The target is a cytoplasmic protein with this sequence: MHVISRAPFDAATNQFPNQAVALADLYRVIKREMYATPEDMKKRFPSLDRMKYREKWWVIDIGGGHLRVMFFADFERGKIFIKHITSHAEYDRLTEYYRRNKE

The starting design is a 76-residue minibinder: MSRRARRLIRALLRELRELEADDEDFDEDDAELFILYQLEDVAFIGVDSATFAAFKRAAKRVLRRRRRRRRRRRRA

Folding the sequences together gives this model.
Amino acid sequence: MHVISRAPFDAATNQFPNQAVALADLYRVIKREMYATPEDMKKRFPSLDRMKYREKWWVIDIGGGHLRVMFFADFERGKIFIKHITSHAEYDRLTEYYRRNKE
Amino acid sequence: MSRRARRLIRALLRELRELEADDEDFDEDDAELFILYQLEDVAFIGVDSATFAAFKRAAKRVLRRRRRRRRRRRRA
């Protein structure tokens, strides 16, 4: 998949240096592989789920659940747009923000 | 155009510039896809109809301008 962009991974590596290997592995795997459907991607990443209150966005867990990677995906064109890479605590704050904007 | 709609279009343009600066493989097809996905995202969160209409018009102008410049470059 074309990962747009590398910059969120670089920023997350600086912010979470203990997760540098998990971040590098994630970027390498999704850049190298092609997923035709969300179901194909979920086979690779079982934690793949729709983001709460932003149903067109996806989220996966990495680093033993320490990080949440949020993205928009076009599986037909093979594009992944990285939106946020956060701790689980920051993810909870983001989902609360989006909940208020939906309600 | 409302203040909220101006804020939305400015945020879109800022993110687009950052992507263009930071991703060497980011091309005009990616820019168009990004703009279209931002339109869907704003429609989903349910801003008032006047704000969305203004944002949509501004985003469509950006898209049209980029398509026109792209065609001009192909005719060199």
């Amino acid at each position: 998949m074309h990962v747009i962009s590398r910059a969120p991974f670089d920023a997350a590596t600086n912010q979470f240096p203990n997760q540098a290997v998990a971040l590098a592995d994630l970027y390498r795997v999704i850049k190298r592989e092609m997923y035709a459907t969300p179901e194909d991607m979920k086979k690779r990443f079982p934690s793949l789920d729709r983001m709460k209150y932003r149903e067109k966005w996806w989220v996966i867990d990495i680093g033993g659940g320490h990080l949440r990677v949020m993205f928009f995906a076009d599986f037909e064109r093979g594009k992944i747009f990285i939106k946020h890479i956060t701790s689980h605590a920051e993810y909870d704050r983001l989902t609360e923000y989006y909940r208020r904007n939906k309600e | 155009m409302s203040r909220r709609a101006r804020r939305l279009i400015r945020a879109l343009l800022r993110e687009l510039r950052e992507l263009e600066a930071d991703d060497e493989d980011f091309d005009e097809d990616d820019a168009e896809l990004f703009i279209l996905y931002q339109l869907e995202d704003v429609a989903f969160i349910g801003v008032d109809s006047a704000t969305f209409a203004a944002f949509k018009r501004a985003a469509k102008r950006v898209l049209r301008r980029r398509r026109r410049r792209r065609r001009r470059r192909r005719r060199a």

The site lies mainly on the target's strands. Binder Leu19, Phe26 and Asp30 gather around target Ile4, and Asp30 forms a salt bridge with target Lys79. Along the binder's second helix, Leu33, Phe34 and Tyr37 cover target Phe81, while Phe44 reaches Arg54 in a target loop. All structures and outcomes here come from computational prediction, not measurement. Each mutant carries replacements in the working design, the best binder so far, and is compared with it.

## Mutant 1: Tyr37

After changing tyrosine 37 to methionine, the binder is predicted to bind about as before. Methionine keeps the contacts with target Phe72 and Phe81 and adds a backbone hydrogen bond to target Lys83. A flexible hydrophobic chain apparently suffices in this pose, but the working design keeps tyrosine.

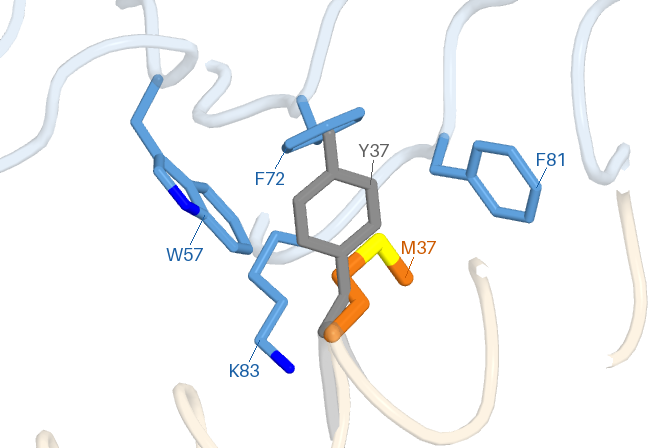
Tyrosine 37 (gray) to methionine (orange), with target Trp57, Phe72, Phe81 and Lys83 (blue). These views use one predicted model apiece and draw its polar contacts as dashes; the text goes by what most predictions agree on, which may be fewer bonds.

## Mutant 2: Glu15, Asp25, Gln38

With glutamate 15 to arginine, aspartate 25 to leucine and glutamine 38 to asparagine, predicted binding deteriorates. Of the original residues, Asp25 grazes target His2 and Gln38 grazes target Lys83. The mutant cannot be placed reliably, so the cause is unclear.

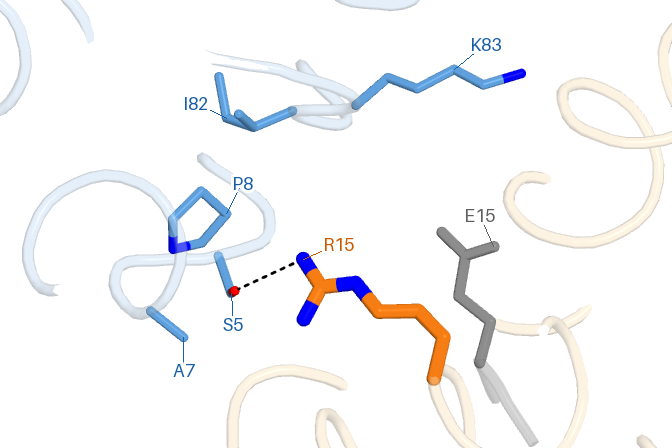
Glutamate 15 to arginine, with target Ser5, Ala7 and Lys83.

## Mutant 3: Asp23, Asp25, Gln38

In silico, aspartate 23 to tyrosine, aspartate 25 to leucine and glutamine 38 to aspartate should lower affinity. Both loop aspartates only brush the target near His2. Larger, greasier side chains might suit that edge poorly, but no dependable pose confirms this.

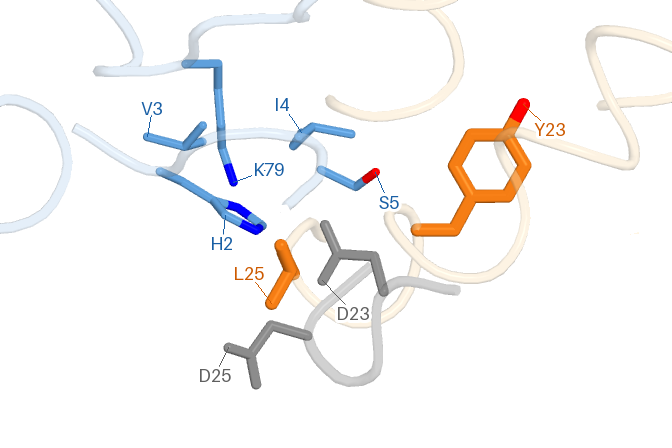
Aspartate 23 to tyrosine and aspartate 25 to leucine, overlaid on the earlier pose by target His2, Val3 and Ile4.

## Mutant 4: Asp22, Asp30, Ile45

After aspartate 22 to arginine, aspartate 30 to glutamate and isoleucine 45 to serine, the binder is expected to bind more loosely. Glutamate keeps the charge that pairs with target Lys79, though its extra length may spoil the fit. The pose is uncertain, and any of the three could be responsible.

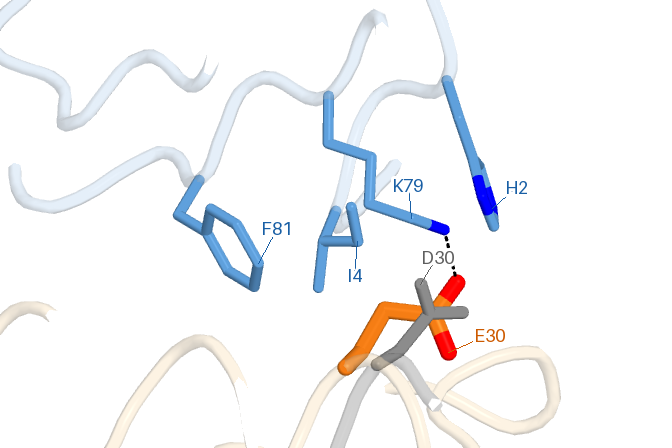
Aspartate 30 to glutamate, with target Ile4 and Lys79.

## Mutant 5: Leu19, Ile45, Arg64

With leucine 19 to tyrosine, isoleucine 45 to leucine and arginine 64 to alanine, modelled binding improves. In the binder's first helix, Leu19 rests on target Ile4 and Ser5. Tyrosine instead spans Ile4 and Phe81 and hydrogen-bonds to the backbone of target Ile82, a plausible use of both ring and hydroxyl. Binder Leu45 now meets target Arg54, while position 64 has no steady contact either way.

The pose shifts, bringing binder Asp41 against target Trp57 and Phe72. The gain cannot be assigned to one replacement, and all three enter the working design.

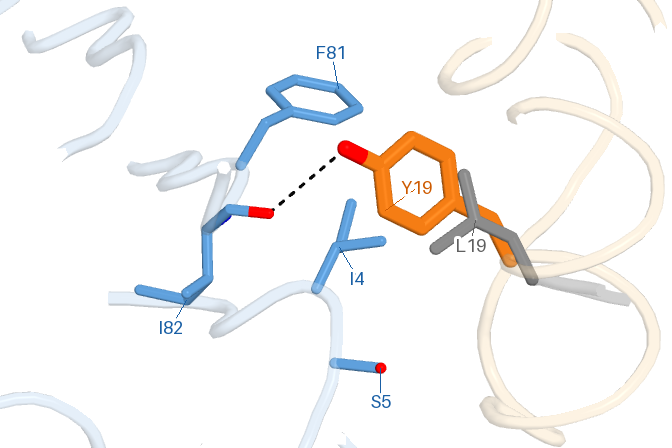
Leucine 19 to tyrosine, with target Ile4, Ser5, Phe81 and Ile82.

## Mutant 6: Tyr37, Glu40, Phe44

Tyrosine 37 to methionine, glutamate 40 to serine and phenylalanine 44 to alanine are computed to lower affinity sharply. Together they remove the groups that hydrogen-bond to target Asp74, pair with target Lys56 and cover the target loop from Tyr53 to Glu55. No reliable pose emerges to show which loss matters.

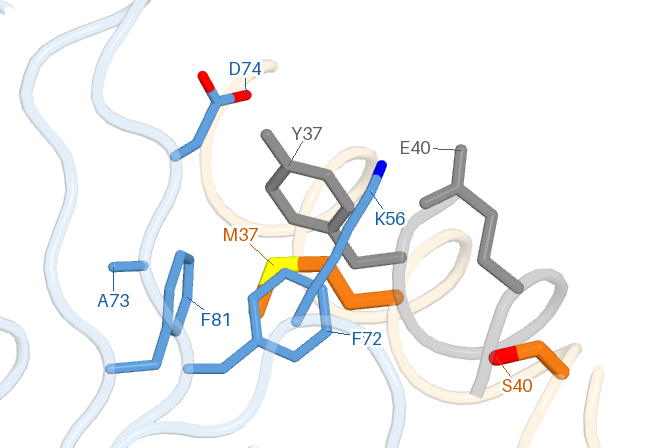
Tyrosine 37 to methionine and glutamate 40 to serine, with target Lys56, Phe72 and Asp74.

## Mutant 7: Phe44

After phenylalanine 44 to alanine alone, the binder is predicted to bind far more loosely. Its placement becomes uncertain, probably because a methyl group cannot replace the ring lying across target Tyr53, Arg54 and Glu55. This loss could suffice to explain the previous mutant.

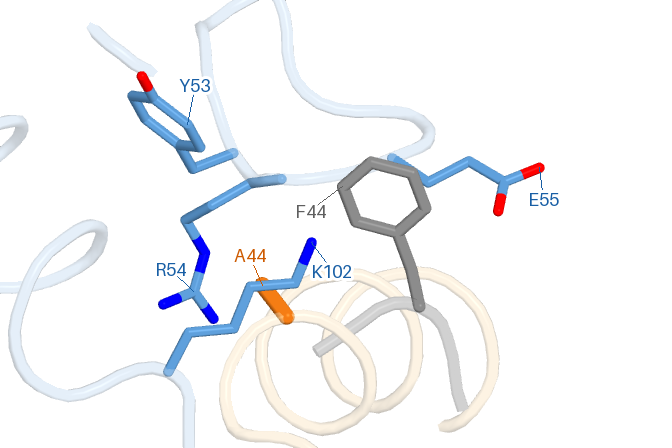
Phenylalanine 44 to alanine, overlaid on the earlier pose by target Tyr53, Arg54 and Glu55.

## Mutant 8: Asp30

With aspartate 30 to serine, computed binding deteriorates greatly. Aspartate leans on target Ile4 and pairs with target Lys79. Serine is shorter and uncharged, so losing the salt bridge may be why no clear pose remains.

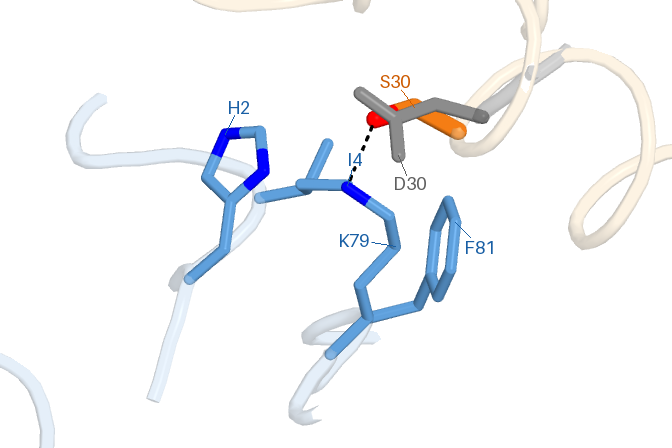
Aspartate 30 to serine, with target Ile4 and Lys79.

## Mutant 9: Asp41

In silico, aspartate 41 to glutamate should lower affinity. Aspartate forms a salt bridge with target Arg54, hydrogen-bonds to target Trp57 and touches target Phe72. Glutamate merely rests against Arg54. Since the charge is unchanged, length seems to be the problem.

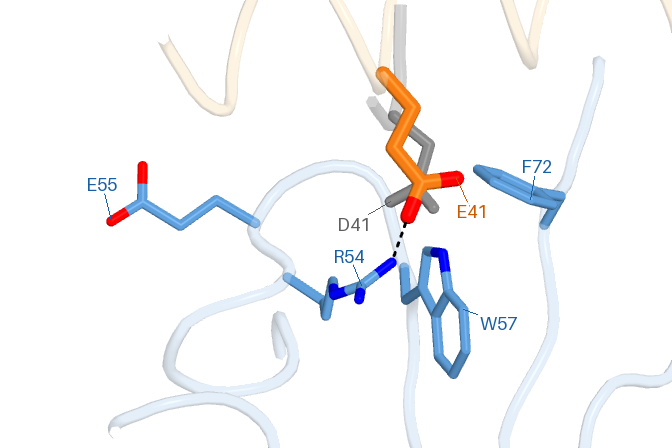
Aspartate 41 to glutamate, with target Arg54, Trp57 and Phe72.

## Mutant 10: Glu40

After glutamate 40 to serine, the binder is predicted to bind much tighter. A salt bridge with target Lys56 becomes a hydrogen bond. Binder Asp41 also gains contact with that lysine, and binder Tyr37 settles against target Ala73, bonding to its backbone. The smaller residue may let the helix seat more closely, a benefit hidden by its companions in mutant 6. Ser40 joins the working design.

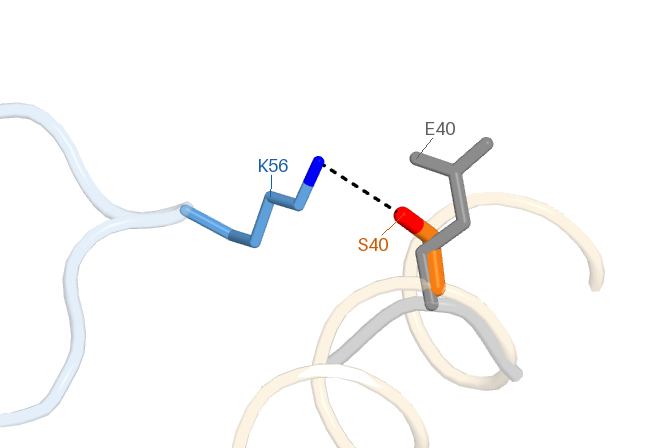
Glutamate 40 to serine, with target Lys56.

## Mutant 11: Asp23, Leu33, Gly46

With aspartate 23 to leucine, leucine 33 to methionine and glycine 46 to alanine, modelled binding deteriorates severely. Leucine cannot keep the hydrogen bond that binder Asp23 now makes to target His2. Methionine may also fit less well among target Asp74, Arg77, Lys79 and Phe81. Without a trustworthy pose, both explanations are tentative.

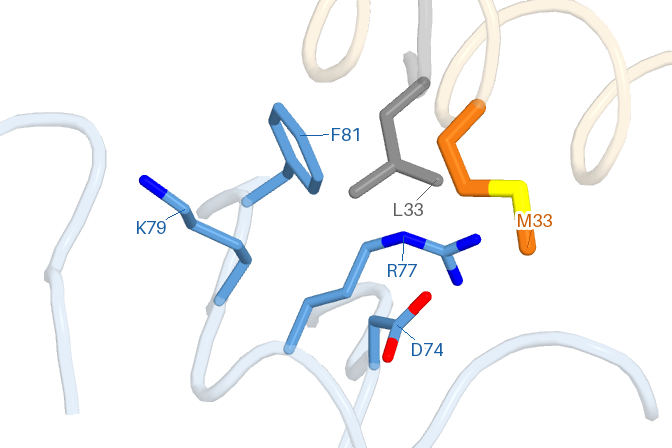
Leucine 33 to methionine, overlaid on the earlier pose by target Asp74, Arg77, Lys79 and Phe81.

## Mutant 12: Asp22, Asp25, Asp41

Aspartate 22 to glutamate, aspartate 25 to glutamate and aspartate 41 to methionine are expected to lower affinity greatly. Methionine touches target Trp57 and Lys83 but lacks aspartate's salt bridge and hydrogen bond. The pose shifts, binder Glu22 bonds to target Ser5, and binder Tyr19 leaves target Phe81 and Ile82. Given mutant 9, position 41 is the leading suspect, though it is not isolated here.

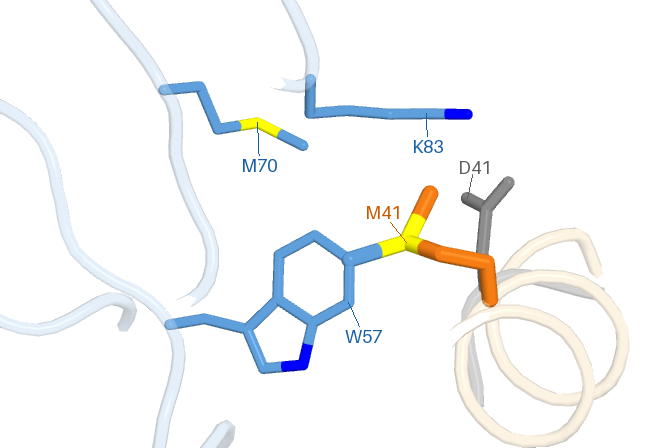
Aspartate 41 to methionine in the new pose, with target Trp57, Met70 and Lys83.

## Mutant 13: Phe44

After phenylalanine 44 to proline, the binder is predicted to bind much more loosely. The ring's contacts with target Glu55 and Lys56 give way to a glancing touch on target Tyr97. Proline may also distort the helix. The binder moves, and even its distant Tyr19 loses the bond to target Ile82.

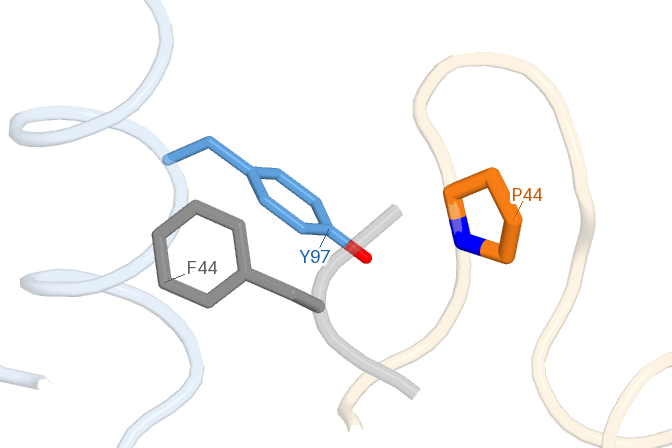
Phenylalanine 44 to proline in the new pose, with target Tyr97.

## Mutant 14: Arg7, Asp25, Ser40

With arginine 7 to histidine, aspartate 25 to histidine and serine 40 to threonine, computed binding deteriorates. Binder position 7 loses its salt bridge with target Glu103, and threonine touches target Lys56 without serine's hydrogen bond. Either loss could contribute, while position 25 still only skims target His2.

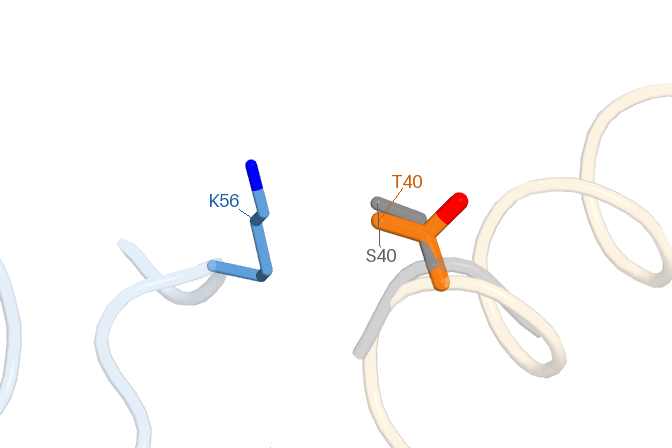
Serine 40 to threonine, with target Lys56.

## Mutant 15: Arg7, Phe34, Leu45

In silico, arginine 7 to lysine, phenylalanine 34 to isoleucine and leucine 45 to valine should lower affinity steeply. Isoleucine removes a ring from target Phe72 and Phe81, and valine shortens the reach toward target Arg54, Lys102 and Glu103. Preserving charge and hydrophobicity seems insufficient, although the uncertain pose leaves the cause open.

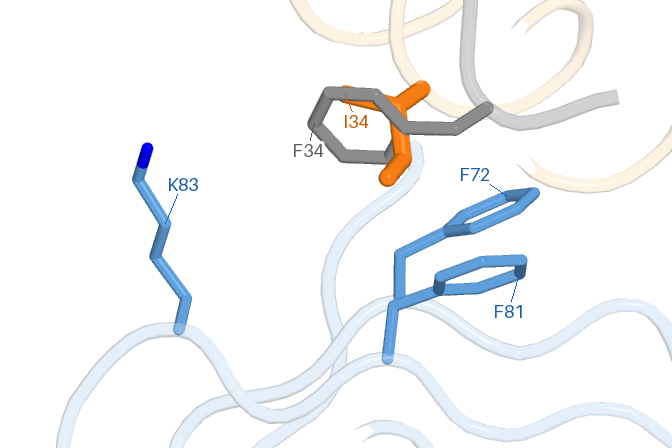
Phenylalanine 34 to isoleucine, with target Phe72, Phe81 and Lys83.

## Mutant 16: Tyr19

After tyrosine 19 to asparagine, the binder is expected to bind far more loosely. Asparagine scarcely reaches target Ile4 and Ser5, the contacts with target Phe81 and Ile82 disappear, and the pose shifts. A polar group apparently needs the ring's reach and surface to be useful here.

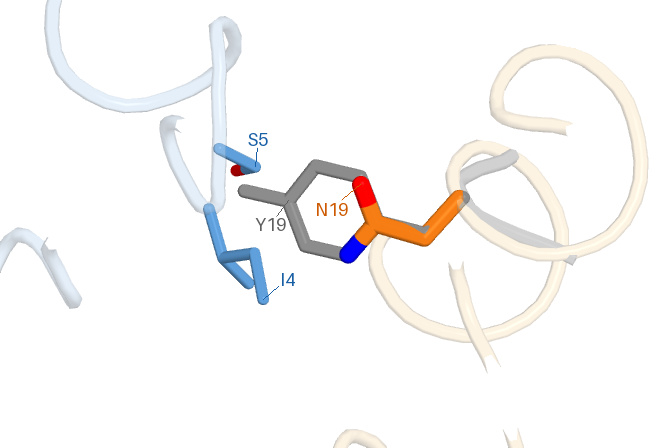
Tyrosine 19 to asparagine in the new pose, with target Ile4 and Ser5.

## Mutant 17: Tyr37

With tyrosine 37 to methionine, predicted binding deteriorates greatly. The hydrogen bonds to target Ala73 and Asp74 vanish, and methionine lies against target Trp57 and Phe81 in a shifted pose. The same replacement is neutral in mutant 1, where tyrosine has neither bond to lose. A residue's value thus appears to depend on how the rest of the binder positions it.

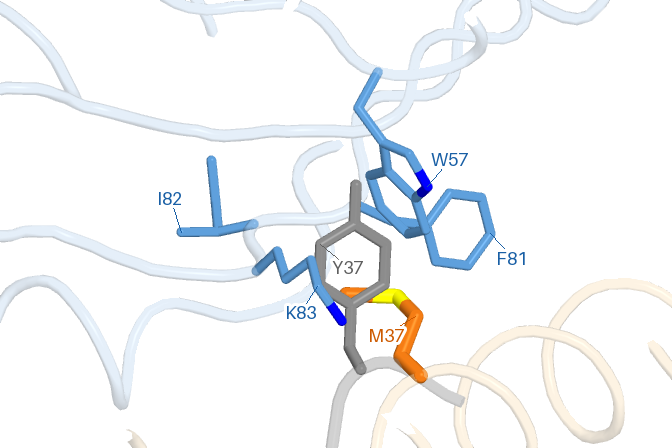
Tyrosine 37 to methionine in the new pose, with target Trp57 and Phe81.

## Mutant 18: Arg4, Asp30, Leu45

Arginine 4 to glutamine, aspartate 30 to isoleucine and leucine 45 to glycine are computed to lower affinity sharply. Isoleucine cannot pair with target Lys79, and glycine offers no side chain to target Arg54, Lys102 and Glu103. No convincing pose remains. This agrees with mutant 8, without singling out position 30.

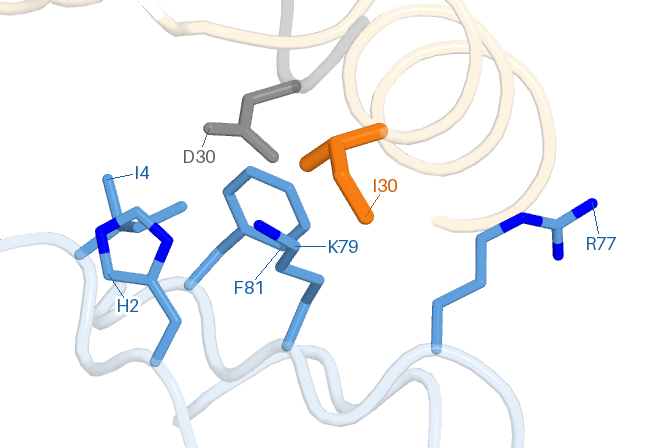
Aspartate 30 to isoleucine, overlaid on the earlier pose by target Ile4 and Lys79.

## Mutant 19: Phe44

After phenylalanine 44 to leucine, the binder is predicted to bind far more loosely. Where the ring lies on target Glu55 and Lys56, leucine finds no lasting contact, and neighbouring binder Leu45 loses target Lys102 and Glu103. Alongside alanine and proline, this suggests that the loop needs a broad aromatic face.

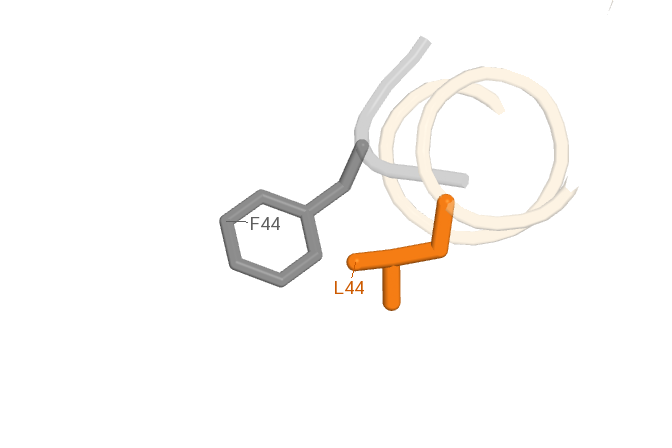
Phenylalanine 44 to leucine in the new pose, with no target residue near enough to draw.

## The final design

The best design is mutant 10, predicted to bind far better than the start. It carries leucine 19 to tyrosine, glutamate 40 to serine, isoleucine 45 to leucine and arginine 64 to alanine.

Its sequence is: MSRRARRLIRALLRELREYEADDEDFDEDDAELFILYQLSDVAFLGVDSATFAAFKRAAKRVLARRRRRRRRRRRA

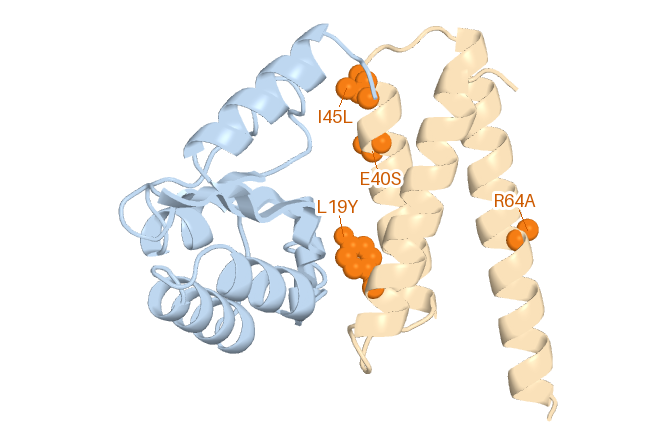
The final complex, with the target pale blue, the binder pale orange and the side chains that differ from the start as orange spheres.

The predictions favor three aromatic anchors on the binder. Tyr19 covers target Ile4 and Phe81 while bonding to the target backbone, Tyr37 rests on target Phe72 while bonding to target Ala73 and Asp74, and Phe44 lies on the target loop at Glu55 and Lys56. Binder Leu33, Phe34 and Leu45 add hydrophobic packing, though their value is tested only in combinations.

Between the anchors, the predictions favor short polar side chains: aspartate at 30 for target Lys79, serine at 40 for target Lys56, and aspartate at 41 for target Arg54 and Trp57. They argue against replacing the anchor rings with nonaromatic groups, removing the charge at 30, or putting the longer glutamate at 40 or 41, even where it offers a salt bridge.